# Nanobody mutations against a bacterial effector-binding domain

The target is a bacterial transcription activator effector binding domain-containing protein from Pseudomonadota. Every structure and every binding outcome on this page was computed, not measured in a laboratory. Residues are numbered sequentially along each chain as shown.

Target sequence: MTKNIVGSSTELQVTTEHMNVSDSSNNRKIFNLWRHFMMNNYRKLLPYCVDENIIALEEPITRNHIRKWAAIEIASNAEYSTQTDCLEKLTINGEYFGFIHTGTALQFNQVYQQAIDYLRNNNIKIDENRPRLEIMHRDYLPDNPLSKEEFWIPIIM

Starting nanobody: QVQLQESGGGLVQPGGSLRLSCAASGRTPNILSTSWFRQAPGKEREFVATAFWSFGMMFYADSVQGRFTVSRDNAKNTVYLQMNSLKPEDTAVYYCAIDLGRRGTPPYDYWGQGTQVTVSS

Structure prediction before any mutation:
């Protein structure tokens, strides 16, 4: 997989004993990240994007810190400058295993764990040093049981 | 090319509720978002809420977060603003506006005429 990503990001602190525990501070940071990206940046990026999909990334920084992104994929030849919009570029490279979730956002965490278990049960090693991706298509609706999203987990071949 | 028709305003007591509607008609290109704004006498127009027509994303001004909810009905090309726990400070003319997301244009290409909301105390 190779994707050129443009977006904004925020760092979250997670504990080793309670990874992704419901922390009101982290949830507020993620909400504000998407509010800012969608309200101020998404419209400006549409002329440069490969498609109209939005991408959520989780980038490992340290054992106790991750970086969350609200982003889109831009064309490799797009002439877009991030300097004026406080946006950042990231290139995603390497082997990924792709999954499709059909259902509501409430079901996603269970489906995600099933995907992790599938990889482990098949002796497929997860690369803990590369970003994990969720791709939401324009028709994605989080409360629609027929809604689909892709999620991609980096793997070590 | 798009016409907006607001409805549902009126007089309500503090703590009460109202539901505003913003119906889009005419040539209906792909709409990026529909937003609600309000303007009280002697004040500048302020943002209230936005519904994106994709991704199920809705965003609110801090002053209405938790009290107001936007929703949409795709079959009717209509966006709703459910206003609960109304306060006298919510008294204003409420406008809806549509952003088509076209490059090179300012946001909010089309505006409704406004609907009055009065919260009497």
């Amino acid at each position: 997989m190779t994707k050129n990503i443009v977006g904004s990001s925020t760092e979250l602190q997670v504990t080793t004993e309670h990874m992704n525990v419901s922390d009101s501070s982290n949830n507020r940071k993620i909400f504000n990240l998407w509010r800012h990206f969608m309200m101020n940046n998404y419209r400006k990026l549409l002329p440069y994007c490969v498609d109209e999909n939005i991408i959520a990334l989780e980038e490992p920084i340290t054992r106790n810190h991750i970086r969350k992104w609200a982003a889109i994929e831009i064309a490799s030849n797009a002439e877009y400058s991030t300097q004026t919009d406080c946006l950042e570029k990231l290139t995603i490279n390497g082997e990924y295993f792709g999954f499709i979730h059909t259902g509501t956002a409430l079901q996603f965490n269970q489906v995600y764990q099933q995907a992790i278990d599938y990889l482990r049960n098949n002796n497929i090693k997860i690369d803990e040093n590369r970003p994990r991706l969720e791709i939401m298509h324009r028709d994605y609706l989080p409360d629609n049981p027929l809604s689909k999203e892709e999620f991609w987990i980096p793997i070590i071949m | 090319q798009v016409q907006l028709q607001e409805s549902g305003g009126g007089l309500v007591q503090p703590g009460g509720s109202l539901r505003l509607s913003c119906a889009a008609s005419g040539r209906t290109p792909n709409i990026l978002s529909t937003s609600w704004f309000r303007q009280a006498p002697g004040k500048e127009r302020e943002f209230v809420a936005t519904a994106f027509w994709s991704f199920g994303m809705m965003f609110y001004a801090d002053s209405v977060q938790g009290r107001f909810t936007v929703s949409r009905d795709n079959a009717k090309n209509t966006v709703y603003l459910q206003m609960n726990s109304l306060k006298p400070e919510d008294t204003a003319v409420y406008y809806c506006a549509i952003d088509l997301g076209r490059r090179g244009t300012p946001p909010y290409d089309y505006w409704g005429q406004g609907t009055q909301v009065t919260v009497s105390s």

## F59L

The first round changed Phe59, in CDR2 of the nanobody. Its ring lay against a helical patch of the target: Phe31, Trp34, Arg35, Met38 and Met39. F59L was predicted to bind worse than the parent sequence, which stayed as it was. Leu59 still reached Arg35, Met38 and Met39 but lost Phe31 and Trp34. The likely reason is that leucine, smaller and not aromatic, covered less of this patch.

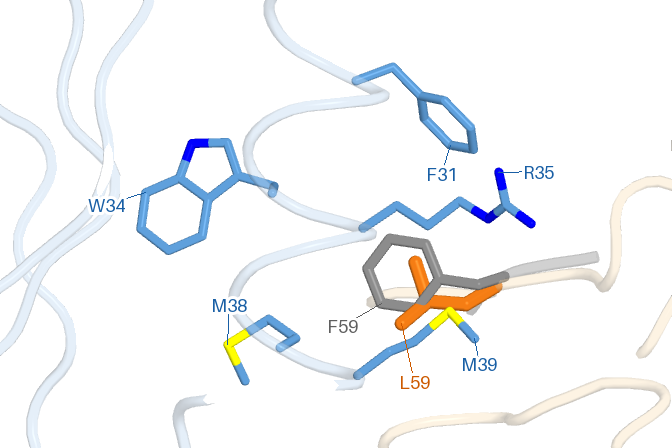
F59L in close-up, with the old side chain in gray, the new one in orange and target residues Phe31, Trp34, Arg35, Met38 and Met39 in blue. In every panel, a dashed line is a polar contact in that particular model; only those that persist from model to model count as bonds in the text.

## F59I

The same position was tried with isoleucine, so the starting point was again Phe59 and its five target neighbours. This mutation, too, was computed to be unfavorable, and the parent sequence did not change. Ile59 touched only Arg35 and Met39. As with leucine, a smaller aliphatic side chain probably could not replace the broad face of the ring.

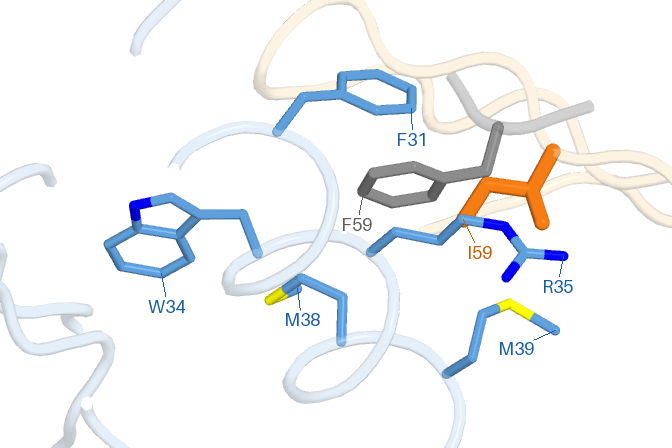
F59I beside target residues Phe31, Trp34, Arg35, Met38 and Met39.

## L32W/F52E

This round paired a CDR1 mutation with one in CDR2. Leu32 had rested on the target's Tyr42, and Phe52 had covered Met38 and Met39. The pair was predicted to bind far worse, so the parent sequence was kept. The model did not settle on a trustworthy placement for the variant, leaving no new contacts to read. A plausible cause is the negative charge of Glu52, a poor match for two methionines, but the round cannot separate it from the bulkier Trp32.

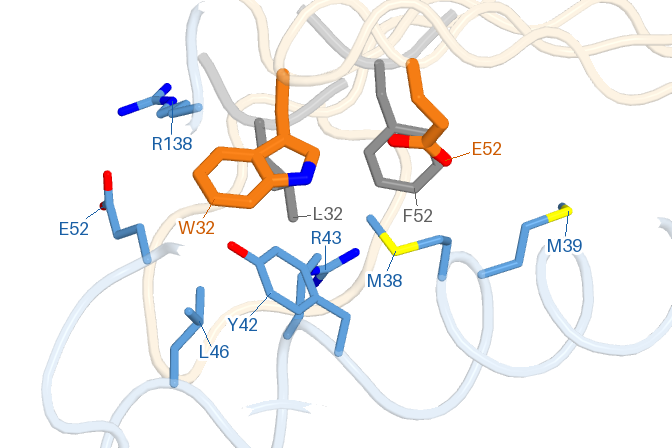
L32W and F52E near target residues Met38, Met39, Tyr42, Arg43, Leu46, Glu52 and Arg138.

## F55W/R102Q

Phe55, in CDR2, sat among the target's Met38, Tyr42, Ile54, Met136, His137 and Arg138. Arg102, in CDR3, touched the target through its backbone, which hydrogen-bonded to Arg43. Together the two mutations were computed to be favorable, and both were carried into a new parent sequence.

Trp55 kept all of Phe55's neighbours and added Tyr140. Its side chain hydrogen-bonded to the backbone of Met136 and His137, and its backbone paired with that of Tyr140. Gln102 kept the backbone bond to Arg43. Tryptophan is larger than phenylalanine and can hydrogen-bond, which probably helped, although R102Q was not tested separately.

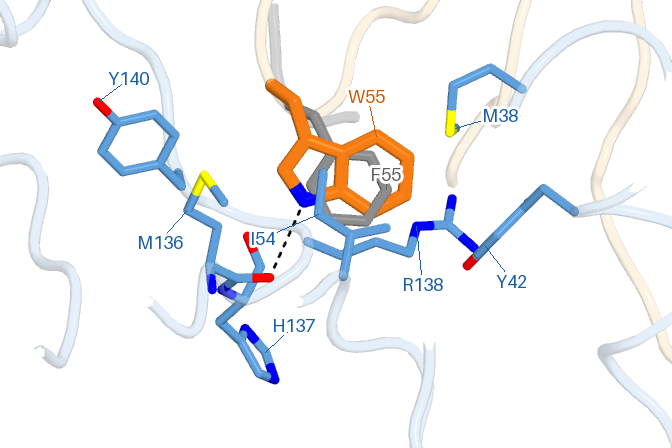
F55W among target residues Met38, Tyr42, Ile54, Met136, His137, Arg138 and Tyr140.

## M57V

Met57, in CDR2, lay against the target's Trp34 and Met38. Replacing it with valine was predicted to bind far worse, and the parent sequence stood. Val57 made no steady contact with the target. Trp55 also lost its packing and its hydrogen bond at Met136, and Gln102 lost its backbone bond to Arg43; a new bond from the Arg103 side chain to the backbone of Cys49 did not make up for this. Valine is shorter than methionine and probably could not reach the target surface.

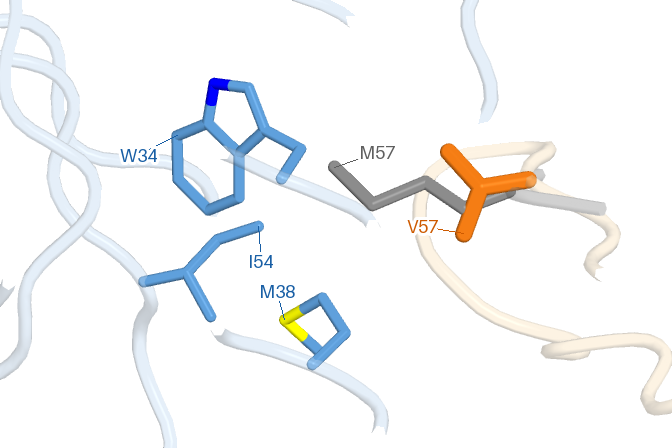
M57V beside target residues Trp34, Met38 and Ile54.

## L32S

In the parent sequence, Leu32 packed against both Tyr42 and Arg138 of the target. L32S, tested alone, was computed to be unfavorable and was not carried forward. Ser32 had no steady contact with the target. Arg103 gained contacts at Cys49 and Val50, while Gln102 lost its backbone bond to Arg43. Serine is small and polar, so the simplest inference is that the greasy contact with Tyr42 was missed.

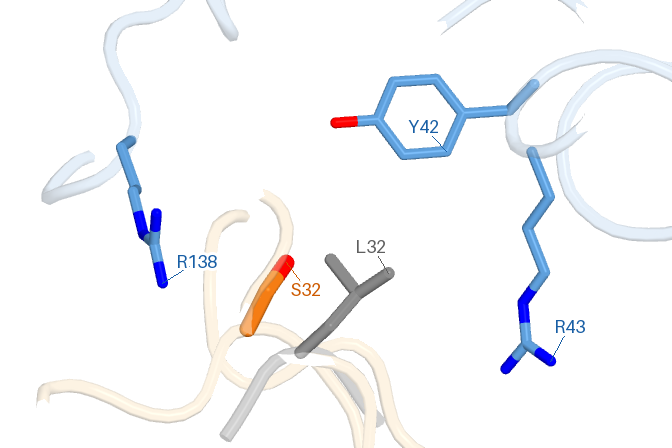
L32S near target residues Tyr42, Arg43 and Arg138.

## I31L/L32F/S54L/P106F

Four mutations came together here. Ile31 made only marginal contact with Arg138, while Leu32 packed on Tyr42 and Arg138. Ser54 hydrogen-bonded to both the side chain and the backbone of Arg138, and the backbone of Pro106 bonded to Arg43. The set was predicted to bind far worse, leaving the parent sequence in place.

Leu31 lost its contact, and Phe32 kept Tyr42 but not Arg138. Leu54 still lay on Arg138 without either hydrogen bond, and Phe106 lost its backbone bond. Pro107 gained packing on Arg43, but Thr50 lost Met39 and Trp55 lost Arg138. Leucine cannot form the side-chain hydrogen bonds that Ser54 made, which may be part of the cost; the four effects cannot be separated.

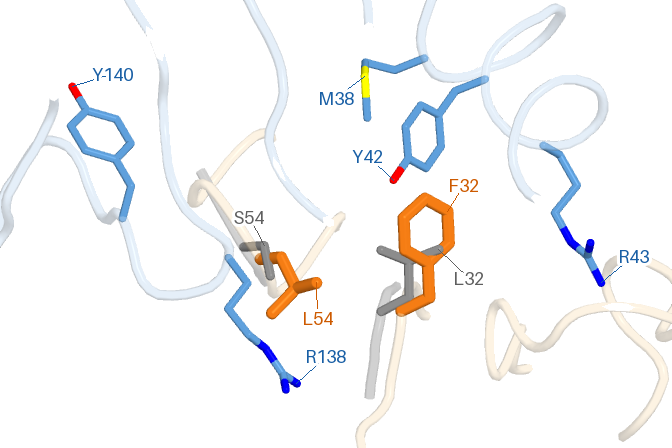
S54L and L32F near target residues Met38, Tyr42, Arg43, Arg138 and Tyr140.

## F52H/P106L

Phe52 packed on the target's Met38 at this stage, and the backbone of Pro106 hydrogen-bonded to Arg43. The double mutation was computed to be strongly unfavorable, so the parent sequence was retained. His52 had only slight contact with Met38, and Leu106 lost the backbone bond. Thr50 also let go of Met39, despite new hydrogen bonds from Leu100, Gly101 and Arg103. Histidine is more polar than phenylalanine and probably suited the methionine less well, though P106L may share the blame.

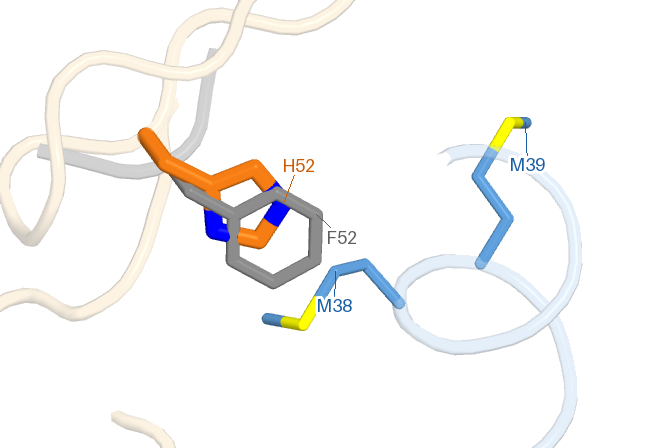
F52H beside target residues Met38 and Met39.

## F52Y/S54Q

This round again began from Phe52 on Met38, and from Ser54 with its two hydrogen bonds to Arg138. The pair was predicted to bind worse, and neither mutation was kept. Tyr52 stayed on Met38 and added a side-chain hydrogen bond to its backbone. Gln54 still packed on Arg138 but lost both hydrogen bonds there, gaining a backbone pairing with Leu141. Elsewhere, Trp55 lost its hold on Met136. That loss may have outweighed the gains, but the contacts do not show which mutation was responsible.

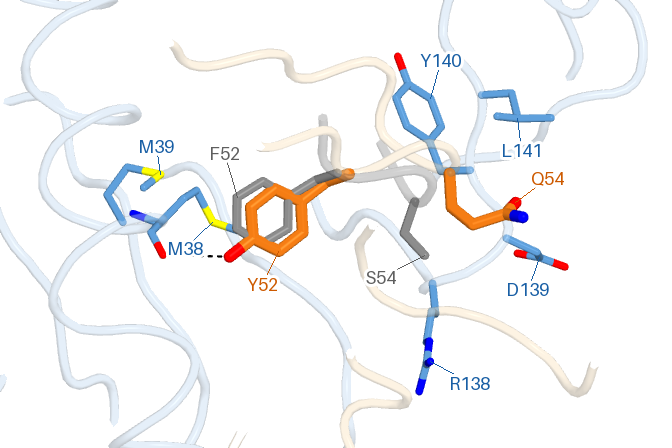
F52Y and S54Q near target residues Met38, Met39, Arg138, Asp139, Tyr140 and Leu141.

## L32I/S54L/R103K/P107S

Leu32 packed on Tyr42 and Arg138, Ser54 hydrogen-bonded to Arg138, Arg103 lay on Pro47, and Pro107 only grazed Arg43. With all four changed, the variant was computed to be far less favorable, and the parent sequence remained. No reliable pose emerged, so the new contacts are unknown. Losing the hydroxyl of Ser54 could have contributed, but nothing here isolates it.

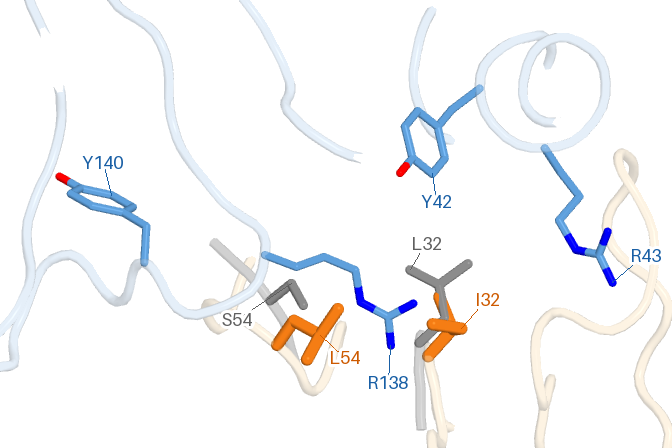
S54L and L32I laid onto the earlier design's pose, near target residues Tyr42, Arg43, Arg138 and Tyr140.

## F59Y

Position 59 was revisited with tyrosine. Phe59 still covered Phe31, Trp34, Arg35, Met38 and Met39. F59Y was predicted to bind better and became part of the new parent sequence. Tyr59 kept every neighbour except Trp34. Arg103 gained a side-chain hydrogen bond to the backbone of Cys49, while Gln102 lost its backbone bond to Arg43. Tyrosine preserves the aromatic ring, but these contacts do not clearly explain why it did better than phenylalanine.

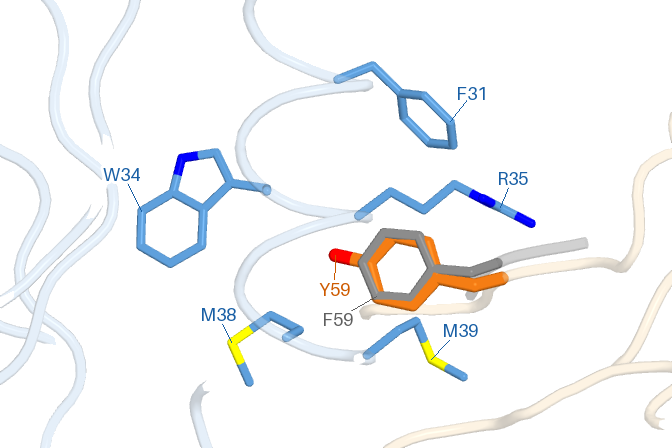
F59Y against target residues Phe31, Trp34, Arg35, Met38 and Met39.

## N30H/I31T/L32N/D99L

Three neighbouring CDR1 residues changed along with one in CDR3. Asn30 hydrogen-bonded to Arg138, as did the backbone of Ile31; Leu32 packed on Tyr42 and Arg138; and Asp99 formed a salt bridge with Arg43. The combination was predicted to bind far worse and was dropped. The model gave no dependable pose. Leucine carries no charge, so D99L would remove the salt bridge, a likely but unisolated part of the loss.

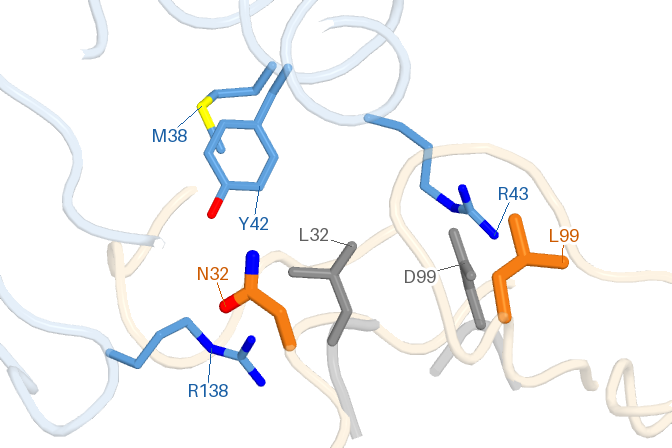
L32N and D99L laid onto the earlier design's pose, near target residues Met38, Tyr42, Arg43 and Arg138.

## M57R/G101S

Met57 now packed on Trp34, Met38 and Ile54, and Gly101 made faint contact with Arg43 and Leu46. This pair was computed to be highly unfavorable, so the parent sequence was unchanged. Again, the variant had no pose worth interpreting. Placing a positive charge among such greasy residues was probably costly, although G101S changed at the same time.

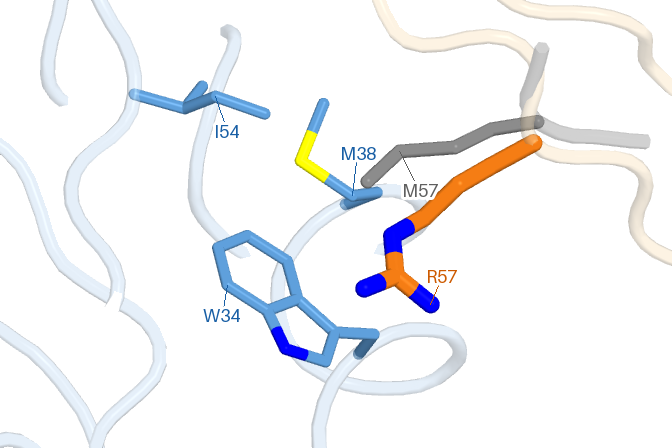
M57R laid onto the earlier design's pose, near target residues Trp34, Met38 and Ile54.

## T28L/P29V/I31V/T105S

Thr28 and Pro29 had no steady contact with the target. The backbone of Ile31 hydrogen-bonded to Arg138, and Thr105 bonded to Arg43 through both backbone and side chain. The set was predicted to bind better, and all four mutations entered the parent sequence.

Leu28 and Val29 still did not touch the target, while Val31 and Ser105 kept the bonds of the residues they replaced. Phe52 gained Met39, and Pro107 gained Arg43. Serine retains threonine's hydroxyl, which fits the preserved bond, but the contacts do not reveal which mutation brought the improvement.

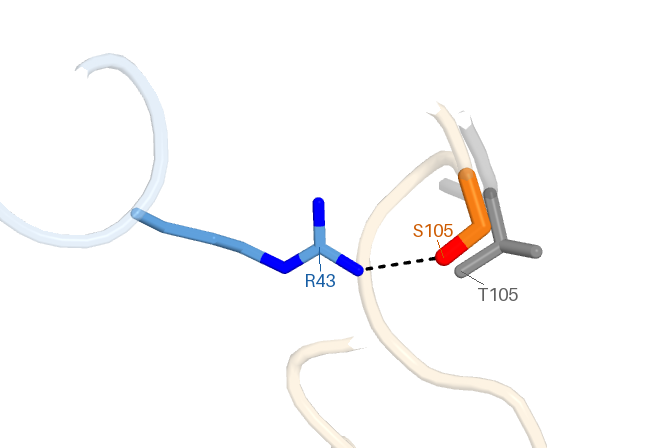
T105S beside target residue Arg43.

## W55F/Y59F

This round returned two CDR2 positions to phenylalanine. Trp55 packed on Met38, Tyr42, Ile54, Met136, Arg138 and Tyr140, with side-chain hydrogen bonds to the backbone of Met136 and His137. Tyr59 covered Phe31, Arg35, Met38 and Met39. The double mutation was predicted to bind far worse, and the parent sequence was kept.

Phe55 lost both side-chain hydrogen bonds and its packing on Tyr140, though its backbone pairing there survived. Phe59 regained Trp34, while Arg103 lost its contacts with Leu46. Phenylalanine's side chain cannot hydrogen-bond, which probably explains part of the drop.

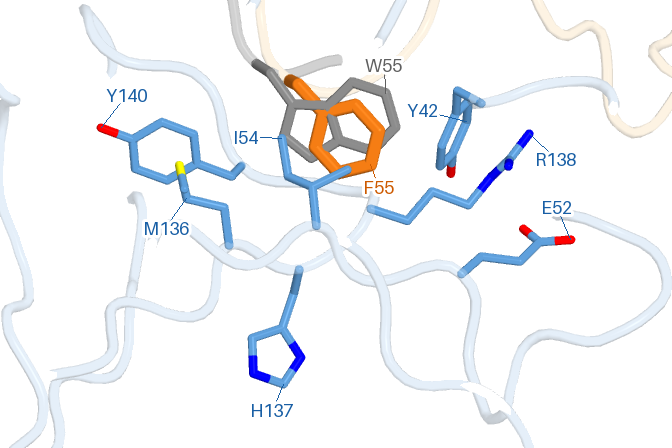
W55F near target residues Tyr42, Glu52, Ile54, Met136, His137, Arg138 and Tyr140.

## Final design

The best design overall was the parent sequence from the T28L/P29V/I31V/T105S round, which also carried F55W, R102Q and F59Y. It was predicted to bind far better than the starting nanobody.

Final nanobody: QVQLQESGGGLVQPGGSLRLSCAASGRLVNVLSTSWFRQAPGKEREFVATAFWSWGMMYYADSVQGRFTVSRDNAKNTVYLQMNSLKPEDTAVYYCAIDLGQRGSPPYDYWGQGTQVTVSS

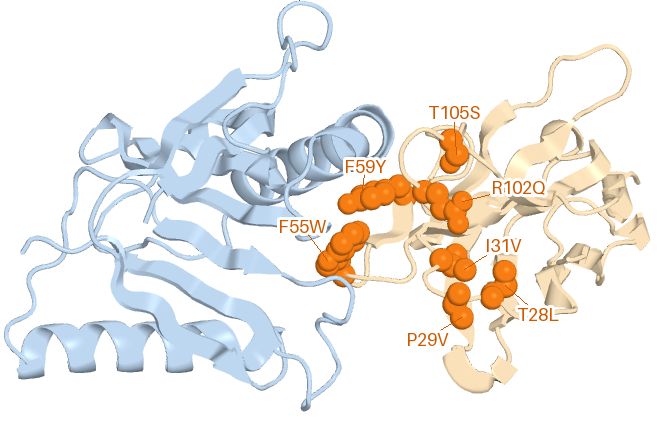
The whole final complex, with the target in pale blue, the nanobody in pale orange and the side chains that differ from the start as orange spheres.

## What this target wants from a binder

The predictions favor a greasy, largely aromatic CDR2 against the target's helical patch. Position 59 is the clearest case: aromatic side chains did better than leucine or isoleucine, and tyrosine did better than phenylalanine when changed alone. Position 57 wants the length of methionine; valine alone was strongly unfavorable, and arginine failed alongside another mutation.

Tryptophan looks best at position 55, where it combines packing with hydrogen bonds to the target's Met136 and His137, though it was never tested entirely alone. Phenylalanine is the safest choice at position 52, since glutamate, histidine and tyrosine all appeared in losing combinations.

In CDR1, position 32 favors leucine. Serine alone was worse, and no other replacement appeared in a winning combination.

Two target arginines call for polar partners. Ser54 serves Arg138, and neither leucine nor glutamine kept its hydrogen bonds. Asp99 and a hydroxyl at position 105 serve Arg43, and either serine or threonine can supply that hydroxyl. It also seems wise to keep Pro106, whose backbone bond to Arg43 disappeared with both replacements, though always alongside other mutations.

The main things to avoid are charged or shortened side chains facing the methionine-rich helix, and the loss of polar groups that meet Arg43 and Arg138.